Mutating an antibody Fv against an Anoxybacillus sulfur transfer protein

The target was a small sulfur transfer protein from Anoxybacillus, involved in thiamine biosynthesis.

Target sequence: MRCIINGEMIDLPAHIRTVAQLLHHFHIHEKIAIVEINMEIIPKAHYGHKQIADGDRIEIVHFVGGG

Starting Fv: VH: QVQLQQSGAELVKPGASVKLSCTPSGFSSNIYVYQWVKQRPEQGLEWIGRIFVKTGRTKYDPKFQGKATITADTSSNTAYLQLSSLTSEDTAVYYCASPSSETEPYPIFAYWGQGTTVTVSS VL: DIEMTQSPSSLGVSVGEKVTMSCKSSQNLDSDDGSLKYLAWYQQKPGQSPKLLIYWASTRASGVPDRFTGTGSGTDFTLTISSVKAEDLAVYYCQQFKSALLTFGAGTKLELK

Modelled complex:
């Protein structure tokens, strides 16, 4: 499947179906990530079951917290 | 004692530009996101946009695209709002805001600056 | 865009009265599983910056008196002040944060008689 991630077109492996799997693919810890899909903020509790569709526009913001 | 400190009032001519600043004071960790809000005299709150400080990535309400430019300086943890081609419609109080540790990462405006009044006069 | 409609636009009350004000959204603000409600309430006293009162529809922010109660789900939300005090003279705004395009209601102005 192909998505726009942080403004770039990215081809994703077929096994990546959820936000959690997407974050794992990029080696991003769920605790430090903010994910928006098509302008909707996805709750962290939903990362495990929120599905990604072909053509989705995804913003991933991850930050190294001070603590 | 935690506060967002905003730059002082601005009196500007139509067609000019202005750059407002927002600096954290008393915070134990850096602010990672700043929100900007407009309030015209006796009017409600309008979200302008936000910036993620570390990446510089912005998002704007469509009404402010081309009017507002949000930037940040990671070394000072300061955010800026630049307003261009000023008209009387831009006369307002401008607020910066950020989440608290209880509300992050969500865009819930737990801390607000004191506001900066911009007056556009002919 | 998610439109936020507040009613009434203004409300006159006496000290000690119970006050209820409405915030309605053009789209469902519940999370997919219904456990979260993407709504916040702010209080703005004359000449002051807004102050966070309620988030997640019903969670009081730190330092907010328990006379302030947020309720609701879906598209229909309510802020209640159980016994109004003179210091509660303010405009009250709701805000959705489900969409990254954040929007506020137009406000409900609370006036004391």
């Amino acid at each position: 499947m192909r998505c726009i991630i942080n403004g770039e077109m990215i081809d994703l492996p077929a096994h990546i179906r959820t936000v959690a799997q997407l974050l794992h693919h990029f080696h991003i810890h769920e605790k430090i990530a903010i994910v928006e899909i098509n302008m909707e903020i996805i709750p962290k509790a939903h990362y495990g079951h929120k599905q990604i569709a072909d053509g989705d526009r995804i913003e991933i913001v991850h930050f190294v917290g001070g603590g | 004692q935690v506060q967002l400190q905003q730059s002082g009032a601005e009196l500007v001519k139509p067609g000019a530009s202005v750059k407002l600043s927002c600096t954290p004071s008393g915070f134990s960790s850096n602010i990672y996101v700043y929100q900007w809000v407009k309030q015209r005299p006796e009017q409600g709150l309008e979200w302008i946009g936000r910036i993620f400080v570390k990446t510089g990535r912005t998002k704007y309400d469509p009404k402010f695209q081309g009017k507002a430019t949000i930037t940040a300086d990671t070394s000072s943890n300061t955010a800026y709002l630049q307003l261009s081609s000023l008209t009387s419609e831009d006369t307002a109080v401008y607020y910066c805001a950020s989440p608290s540790s209880e509300t992050e990462p969500y865009p819930i405006f737990a801390y607000w600056g004191q506001g900066t009044t911009v007056t556009v006069s002919s | 865009d998610i439109e936020m409609t507040q009613s009434p636009s203004s409300l006159g009350v006496s000290v000690g009265e119970k006050v209820t004000m409405s915030c309605k959204s053009s789209q469902n603000l519940d999370s997919d599983d219904g456990s979260l409600k993407y709504l916040a309430w702010y209080q703005q006293k004359p000449g002051q910056s807004p102050k966070l009162l309620i988030y997640w529809a019903s969670t009081r922010a730190s330092g907010v008196p328990d006379r302030f109660t947020g309720t609701g789900s879906g598209t229909d939300f309510t802020l209640t002040i159980s016994s109004v005090k003179a210091e509660d003279l303010a405009v009250y705004y709701c805000q959705q944060f489900k969409s990254a395009l954040l929007t506020f209601g137009a406000g409900t102005k609370l006036e004391l008689k």

The site combined hydrophobic target residues on the strands (I34, V61) and loops (M39, I41, P43, F63) with the acidic E36, E40 and E59, along with K44, H46 and K50. Numbering is sequential along each chain and follows no antibody scheme. All structures and outcomes here were predicted by a model, and none was checked in the lab. Each variant was made from the template, meaning the best design up to that point, which at first was the starting Fv.

1. The first mutation was heavy-chain R to I at position 50, in CDR-H2, where the arginine formed a salt bridge with target E36. Predicted binding was reduced. The variant could not be placed reliably on the target, so its contacts were unknown. Isoleucine is shorter and uncharged, however, and probably left that carboxylate short of a partner.

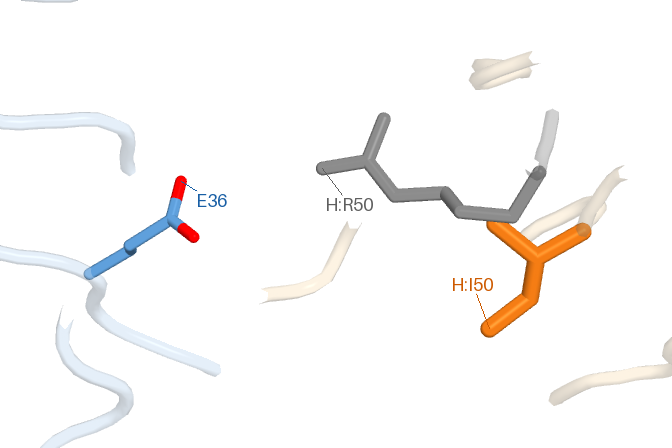
Heavy-chain R to I at position 50, with the old side chain in gray, the new one in orange and target E36 in blue. Throughout, dashed lines are the polar contacts of just the one model drawn; a bond that most other predictions lack is treated as absent in the text.

2. This variant combined heavy-chain Y to N at position 106 (CDR-H3) with light-chain D to N at position 32 (CDR-L1). The tyrosine lay against target I41 and hydrogen-bonded to the backbone of target K44, while the aspartate paired with target K50 but sat near the like charge of target E40. The result was a predicted loss, with no dependable structure. Losing the aromatic ring or the salt bridge may have outweighed any relief of repulsion, but the two mutations could not be judged separately.

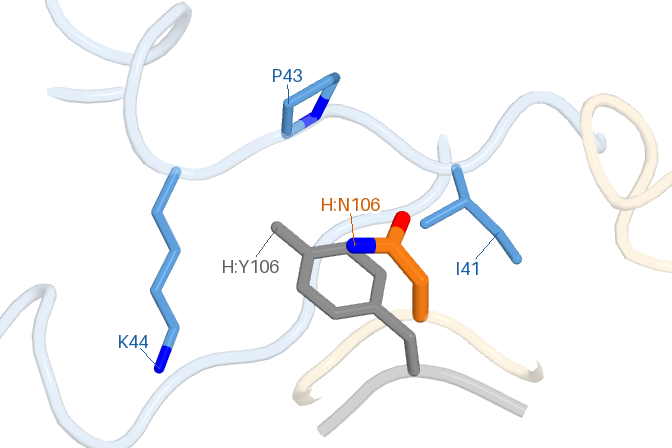
Heavy-chain Y to N at position 106, with target I41, P43 and K44.

3. Light-chain F to Y at position 97 added a hydroxyl to a CDR-L3 ring that only grazed target I41. Predicted binding was essentially unchanged, and the template kept phenylalanine. The tyrosine's placement was uncertain, though a conservative change at so marginal a contact could plausibly matter little.

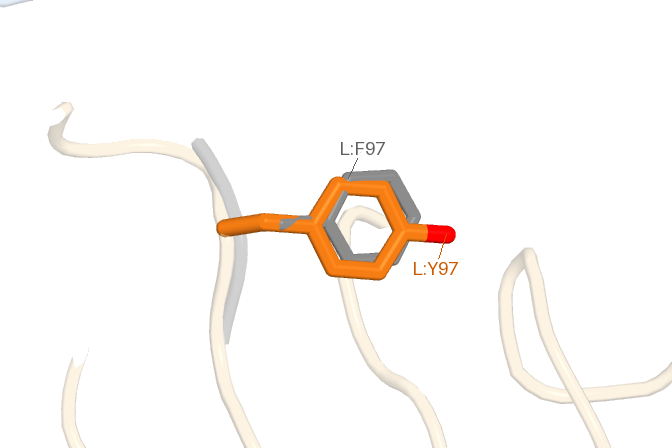
Light-chain F to Y at position 97, with no target residue near enough to draw.

4. Also in CDR-L3 came light-chain A to Y at position 100. The alanine nestled against target E36 and M39 and shared a backbone-to-backbone hydrogen bond with the latter. This variant was expected to be a weaker binder. No trustworthy complex emerged, but a likely explanation was that the ring did not fit in a space that suited a methyl group, and disturbed the backbone pairing.

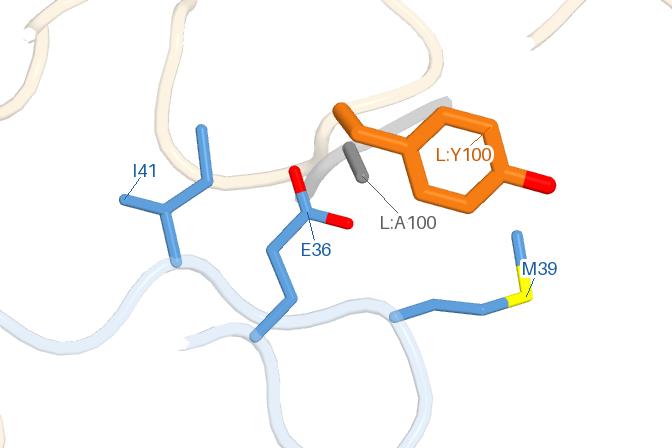
Light-chain A to Y at position 100, with target E36, M39 and I41.

5. Heavy-chain R to M at position 50 was paired with light-chain L to F at position 36, in CDR-L1. The arginine bridged to target E36, and the leucine rested on target P43. Predicted binding was reduced, and the bound geometry was unresolved. Methionine, like isoleucine before it, cannot replace a positive charge, which would fit both results, although the bulkier phenylalanine might also have contributed.

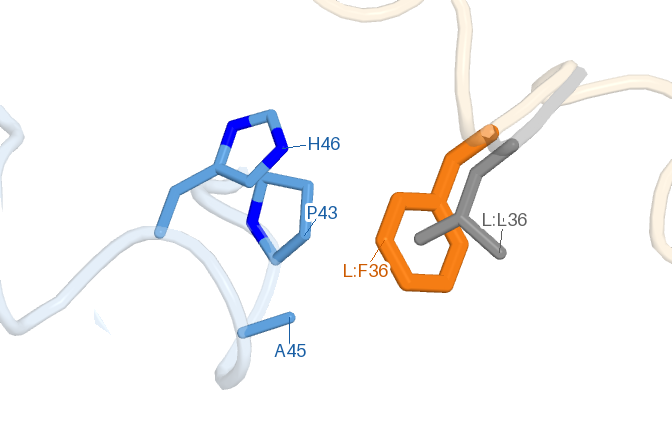
Light-chain L to F at position 36, with target P43, A45 and H46.

6. Light-chain K to Y at position 98 replaced a CDR-L3 lysine that lay along target E40, its backbone hydrogen-bonded to that of target I41. A predicted loss followed, and the model was too uncertain to show new contacts. Even without a salt bridge, a flexible, positive side chain probably suited the neighboring glutamate better than a stiff ring did.

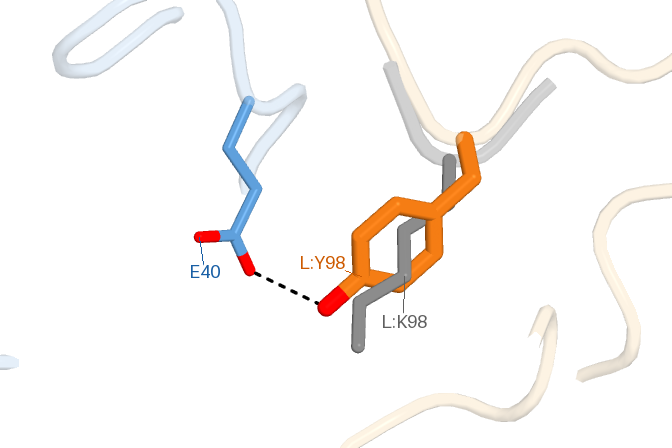
Light-chain K to Y at position 98, with target E40.

7. Next was light-chain L to K at position 36, which exchanged the leucine on target P43 for a charged residue. The variant was expected to bind more weakly, so the starting Fv remained the template. Where the lysine went could not be established. A proline ring offers a nonpolar surface, which a branched hydrocarbon presumably covered better than a side chain whose tip needs water.

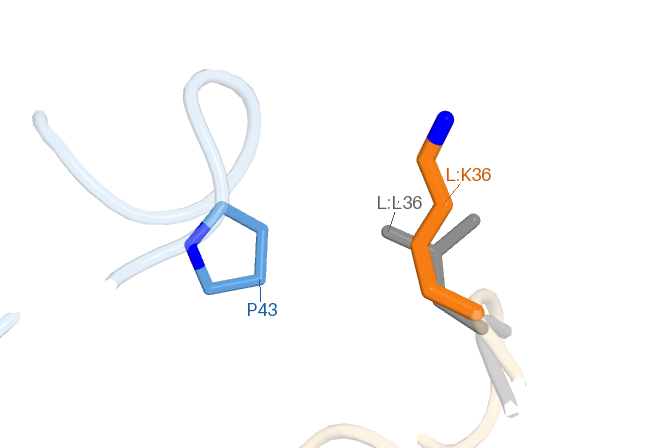
Light-chain L to K at position 36, with target P43.

8. Heavy-chain F to L at position 109 altered a CDR-H3 residue with no persistent target contact. Predicted binding was improved, and this variant became the template. The leucine made no lasting contact either, so the contacts did not explain the gain. One possibility was that a smaller hydrophobic residue near the base of the loop changed how CDR-H3 sat.

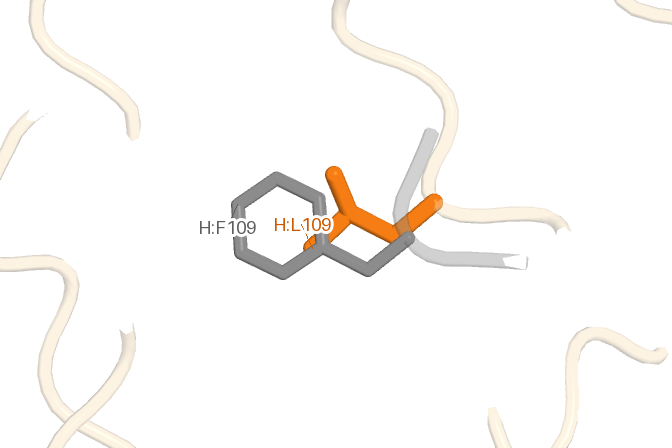
Heavy-chain F to L at position 109, with no target residue within drawing range.

9. In CDR-H1, heavy-chain V to A at position 33 trimmed another residue that did not consistently reach the target. There was no clear predicted gain or loss, and valine was retained. The alanine also stayed out of steady contact. Elsewhere, light-chain Y38 came to rest on target I41, without evident net benefit.

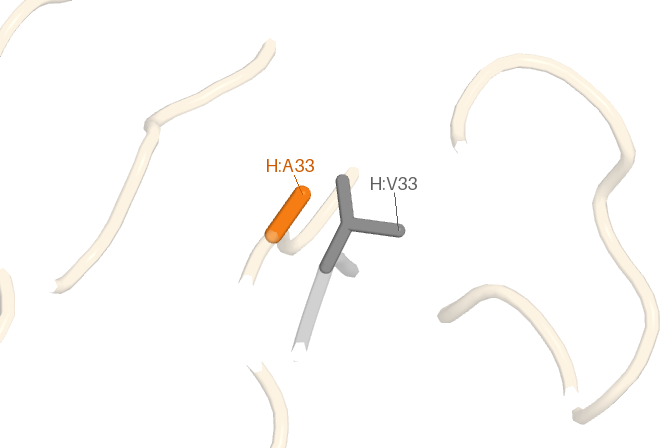
Heavy-chain V to A at position 33, with no target residue close enough to show.

10. Heavy-chain K to E at position 54 (CDR-H2) came together with light-chain S to T at position 31 (CDR-L1). The lysine had only brushed target V64, as the serine had target H46. The pair gave a predicted gain, and both were carried forward. The glutamate now packed against target F63 and the threonine against target H46, perhaps helped by its extra methyl group. Light-chain Y38 also gained a hydrogen bond to target E40 and contact with target I41. A closer fit across the site was a plausible cause, but neither mutation could be credited alone.

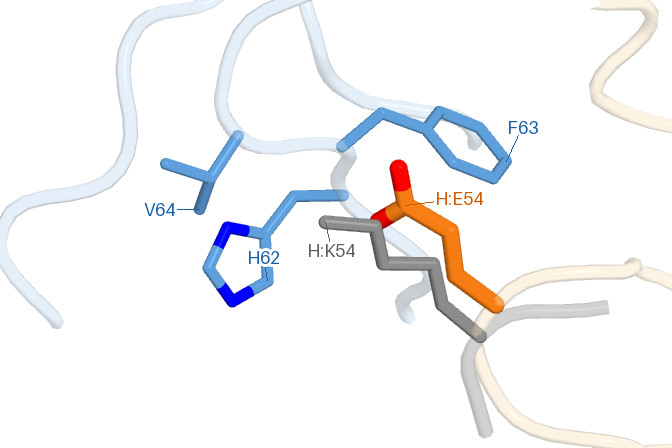
Heavy-chain K to E at position 54, with target H62, F63 and V64.

11. Heavy-chain T to V at position 55 swapped a hydroxyl for a methyl on a CDR-H2 residue with no stable target contact. The variant was expected to be a stronger binder and became the template. The valine lightly touched target V61, and heavy-chain R57 gained a hydrogen bond to the backbone of target I60, while heavy-chain E54 lost its packing against target F63. A nonpolar side chain of the same shape may have let the loop settle against the target strand.

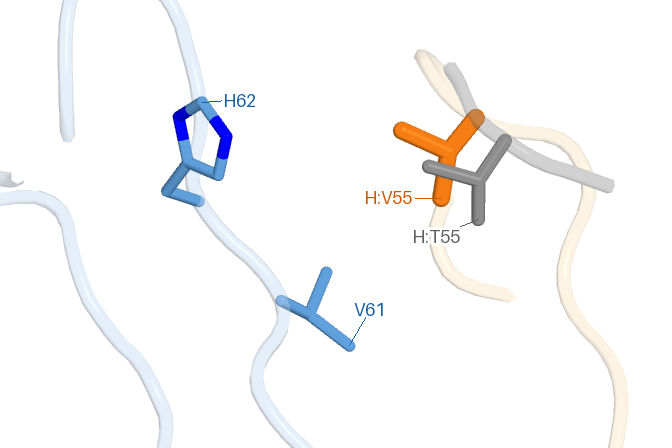
Heavy-chain T to V at position 55, with target V61 and H62.

12. Heavy-chain V to L at position 55 then lengthened the side chain that just reached target V61. Predicted binding was reduced, so valine stayed. The leucine made fuller contact with target V61, but the hydrogen bond from heavy-chain R57 to the target I60 backbone disappeared. The extra bulk probably held the loop off the strand, so that better packing at one residue came at a neighbor's expense.

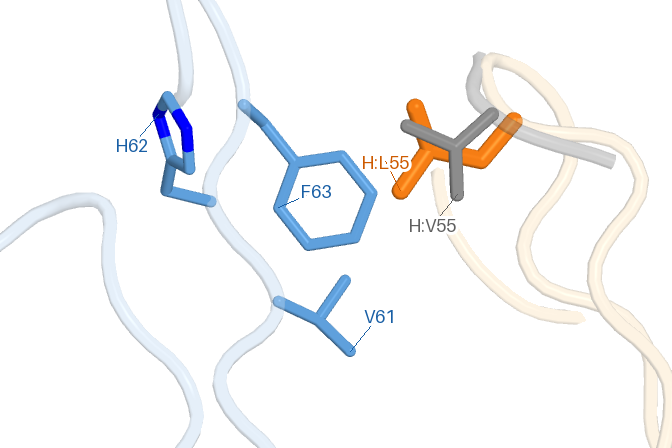
Heavy-chain V to L at position 55, with target V61, H62 and F63.

13. Heavy-chain P to A at position 107 replaced a CDR-H3 proline that sat against target I41. This brought a predicted gain, and the mutation joined the template. The alanine scarcely reached target I41, and light-chain A100 lost its own packing there, while heavy-chain E54 regained target F63. These contacts did not readily account for the result. Removing the proline's backbone constraint may have allowed a more favorable loop shape.

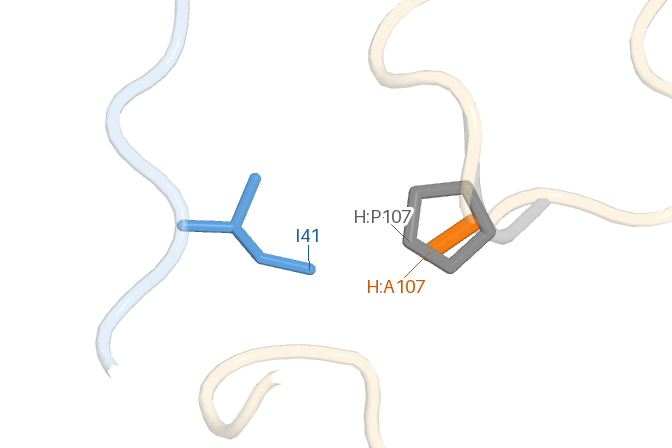
Heavy-chain P to A at position 107, with target I41.

14. This variant carried two heavy-chain mutations, E to I at position 54 and P to M at position 105. The glutamate lay against target F63 and hydrogen-bonded to the backbone of target V64, and the CDR-H3 proline by now rested on target I41. Predicted binding was about the same, and neither was kept. The isoleucine only skimmed target G65, the methionine held on to target I41, and heavy-chain E104 lost its packing with target K44 and its hydrogen bond to that residue's backbone. Either the lost contacts mattered little or something offset them.

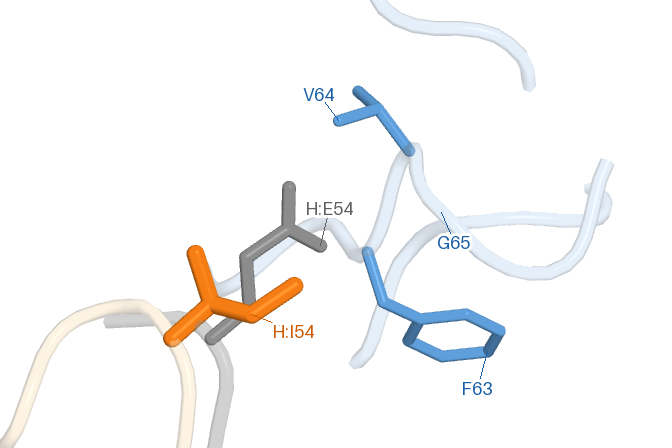
Heavy-chain E to I at position 54, with target F63, V64 and G65.

15. Heavy-chain A to E at position 107 put an acid where the alanine made only glancing contact with target I41. The predicted loss was large, and the template kept alanine. The glutamate did pack against target I41, but its carboxylate ended up close to target E36. Charge repulsion, perhaps with the cost of shielding a charge from water, was the likeliest reason.

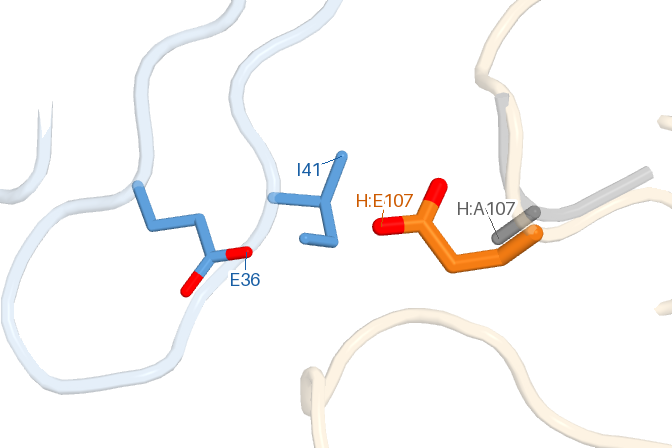
Heavy-chain A to E at position 107, with target E36 and I41.

16. Heavy-chain P to M at position 105 was tried alone, again replacing the proline on target I41. Predicted binding was effectively unchanged, and proline stayed. Methionine covered the same target residue, and heavy-chain E104 again lost its contacts with target K44, which tied that shift to this mutation. The similar outcome in variant 14 suggested that glutamate at heavy-chain position 54 was not essential either.

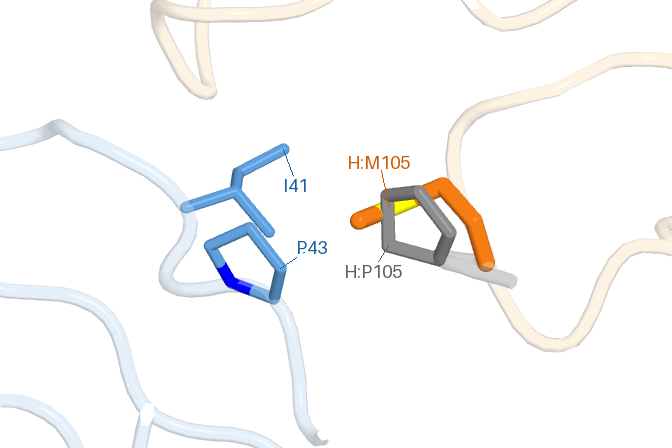
Heavy-chain P to M at position 105, with target I41 and P43.

The best design overall was variant 13, which was expected to be a much stronger binder than the starting Fv and had a confidently modelled interface. Its heavy-chain mutations were K to E at position 54, T to V at position 55, P to A at position 107 and F to L at position 109. It also carried light-chain S to T at position 31.

Final Fv: VH: QVQLQQSGAELVKPGASVKLSCTPSGFSSNIYVYQWVKQRPEQGLEWIGRIFVEVGRTKYDPKFQGKATITADTSSNTAYLQLSSLTSEDTAVYYCASPSSETEPYAILAYWGQGTTVTVSS VL: DIEMTQSPSSLGVSVGEKVTMSCKSSQNLDTDDGSLKYLAWYQQKPGQSPKLLIYWASTRASGVPDRFTGTGSGTDFTLTISSVKAEDLAVYYCQQFKSALLTFGAGTKLELK

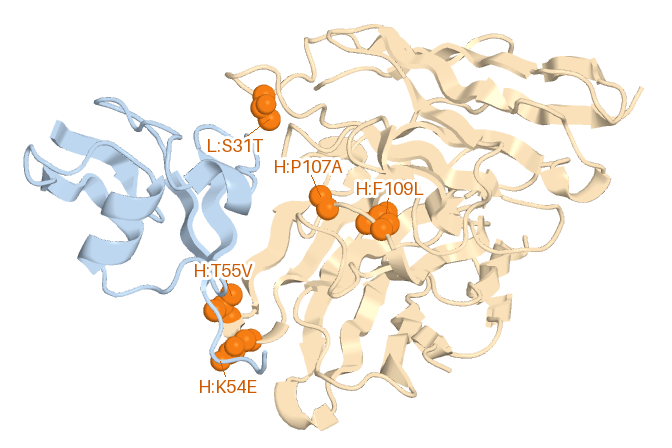
The final complex, with the target in pale blue, the Fv in pale orange and the side chains that differ from the start as orange spheres.

Taken together, the predictions favored positive or hydrogen-bonding partners for the target's acids. In the final model, heavy-chain R50 and Y106 engaged target E36, and heavy-chain R57 paired with target E59 while hydrogen-bonding to target N6 and the I60 backbone. Light-chain Y38 and K98 met target E40. The hydrophobic surface took aromatic or aliphatic side chains: heavy-chain Y32, F52 and Y106 over target I34, I41, V61 and F63, light-chain L36, Y38 and W56 around target P43, and light-chain L101 on target M39.

Where backbone hydrogen bonds lay close by, the predictions favored compact residues, namely alanine at light-chain position 100 and valine at heavy-chain position 55. They also preferred heavy-chain A107 and L109, despite little or no direct contact, while heavy-chain positions 54 and 105 appeared more tolerant. They argued against removing the charge of heavy-chain R50, putting lysine at light-chain position 36, placing tyrosine at light-chain position 98 or 100, and above all bringing an acid close to target E36.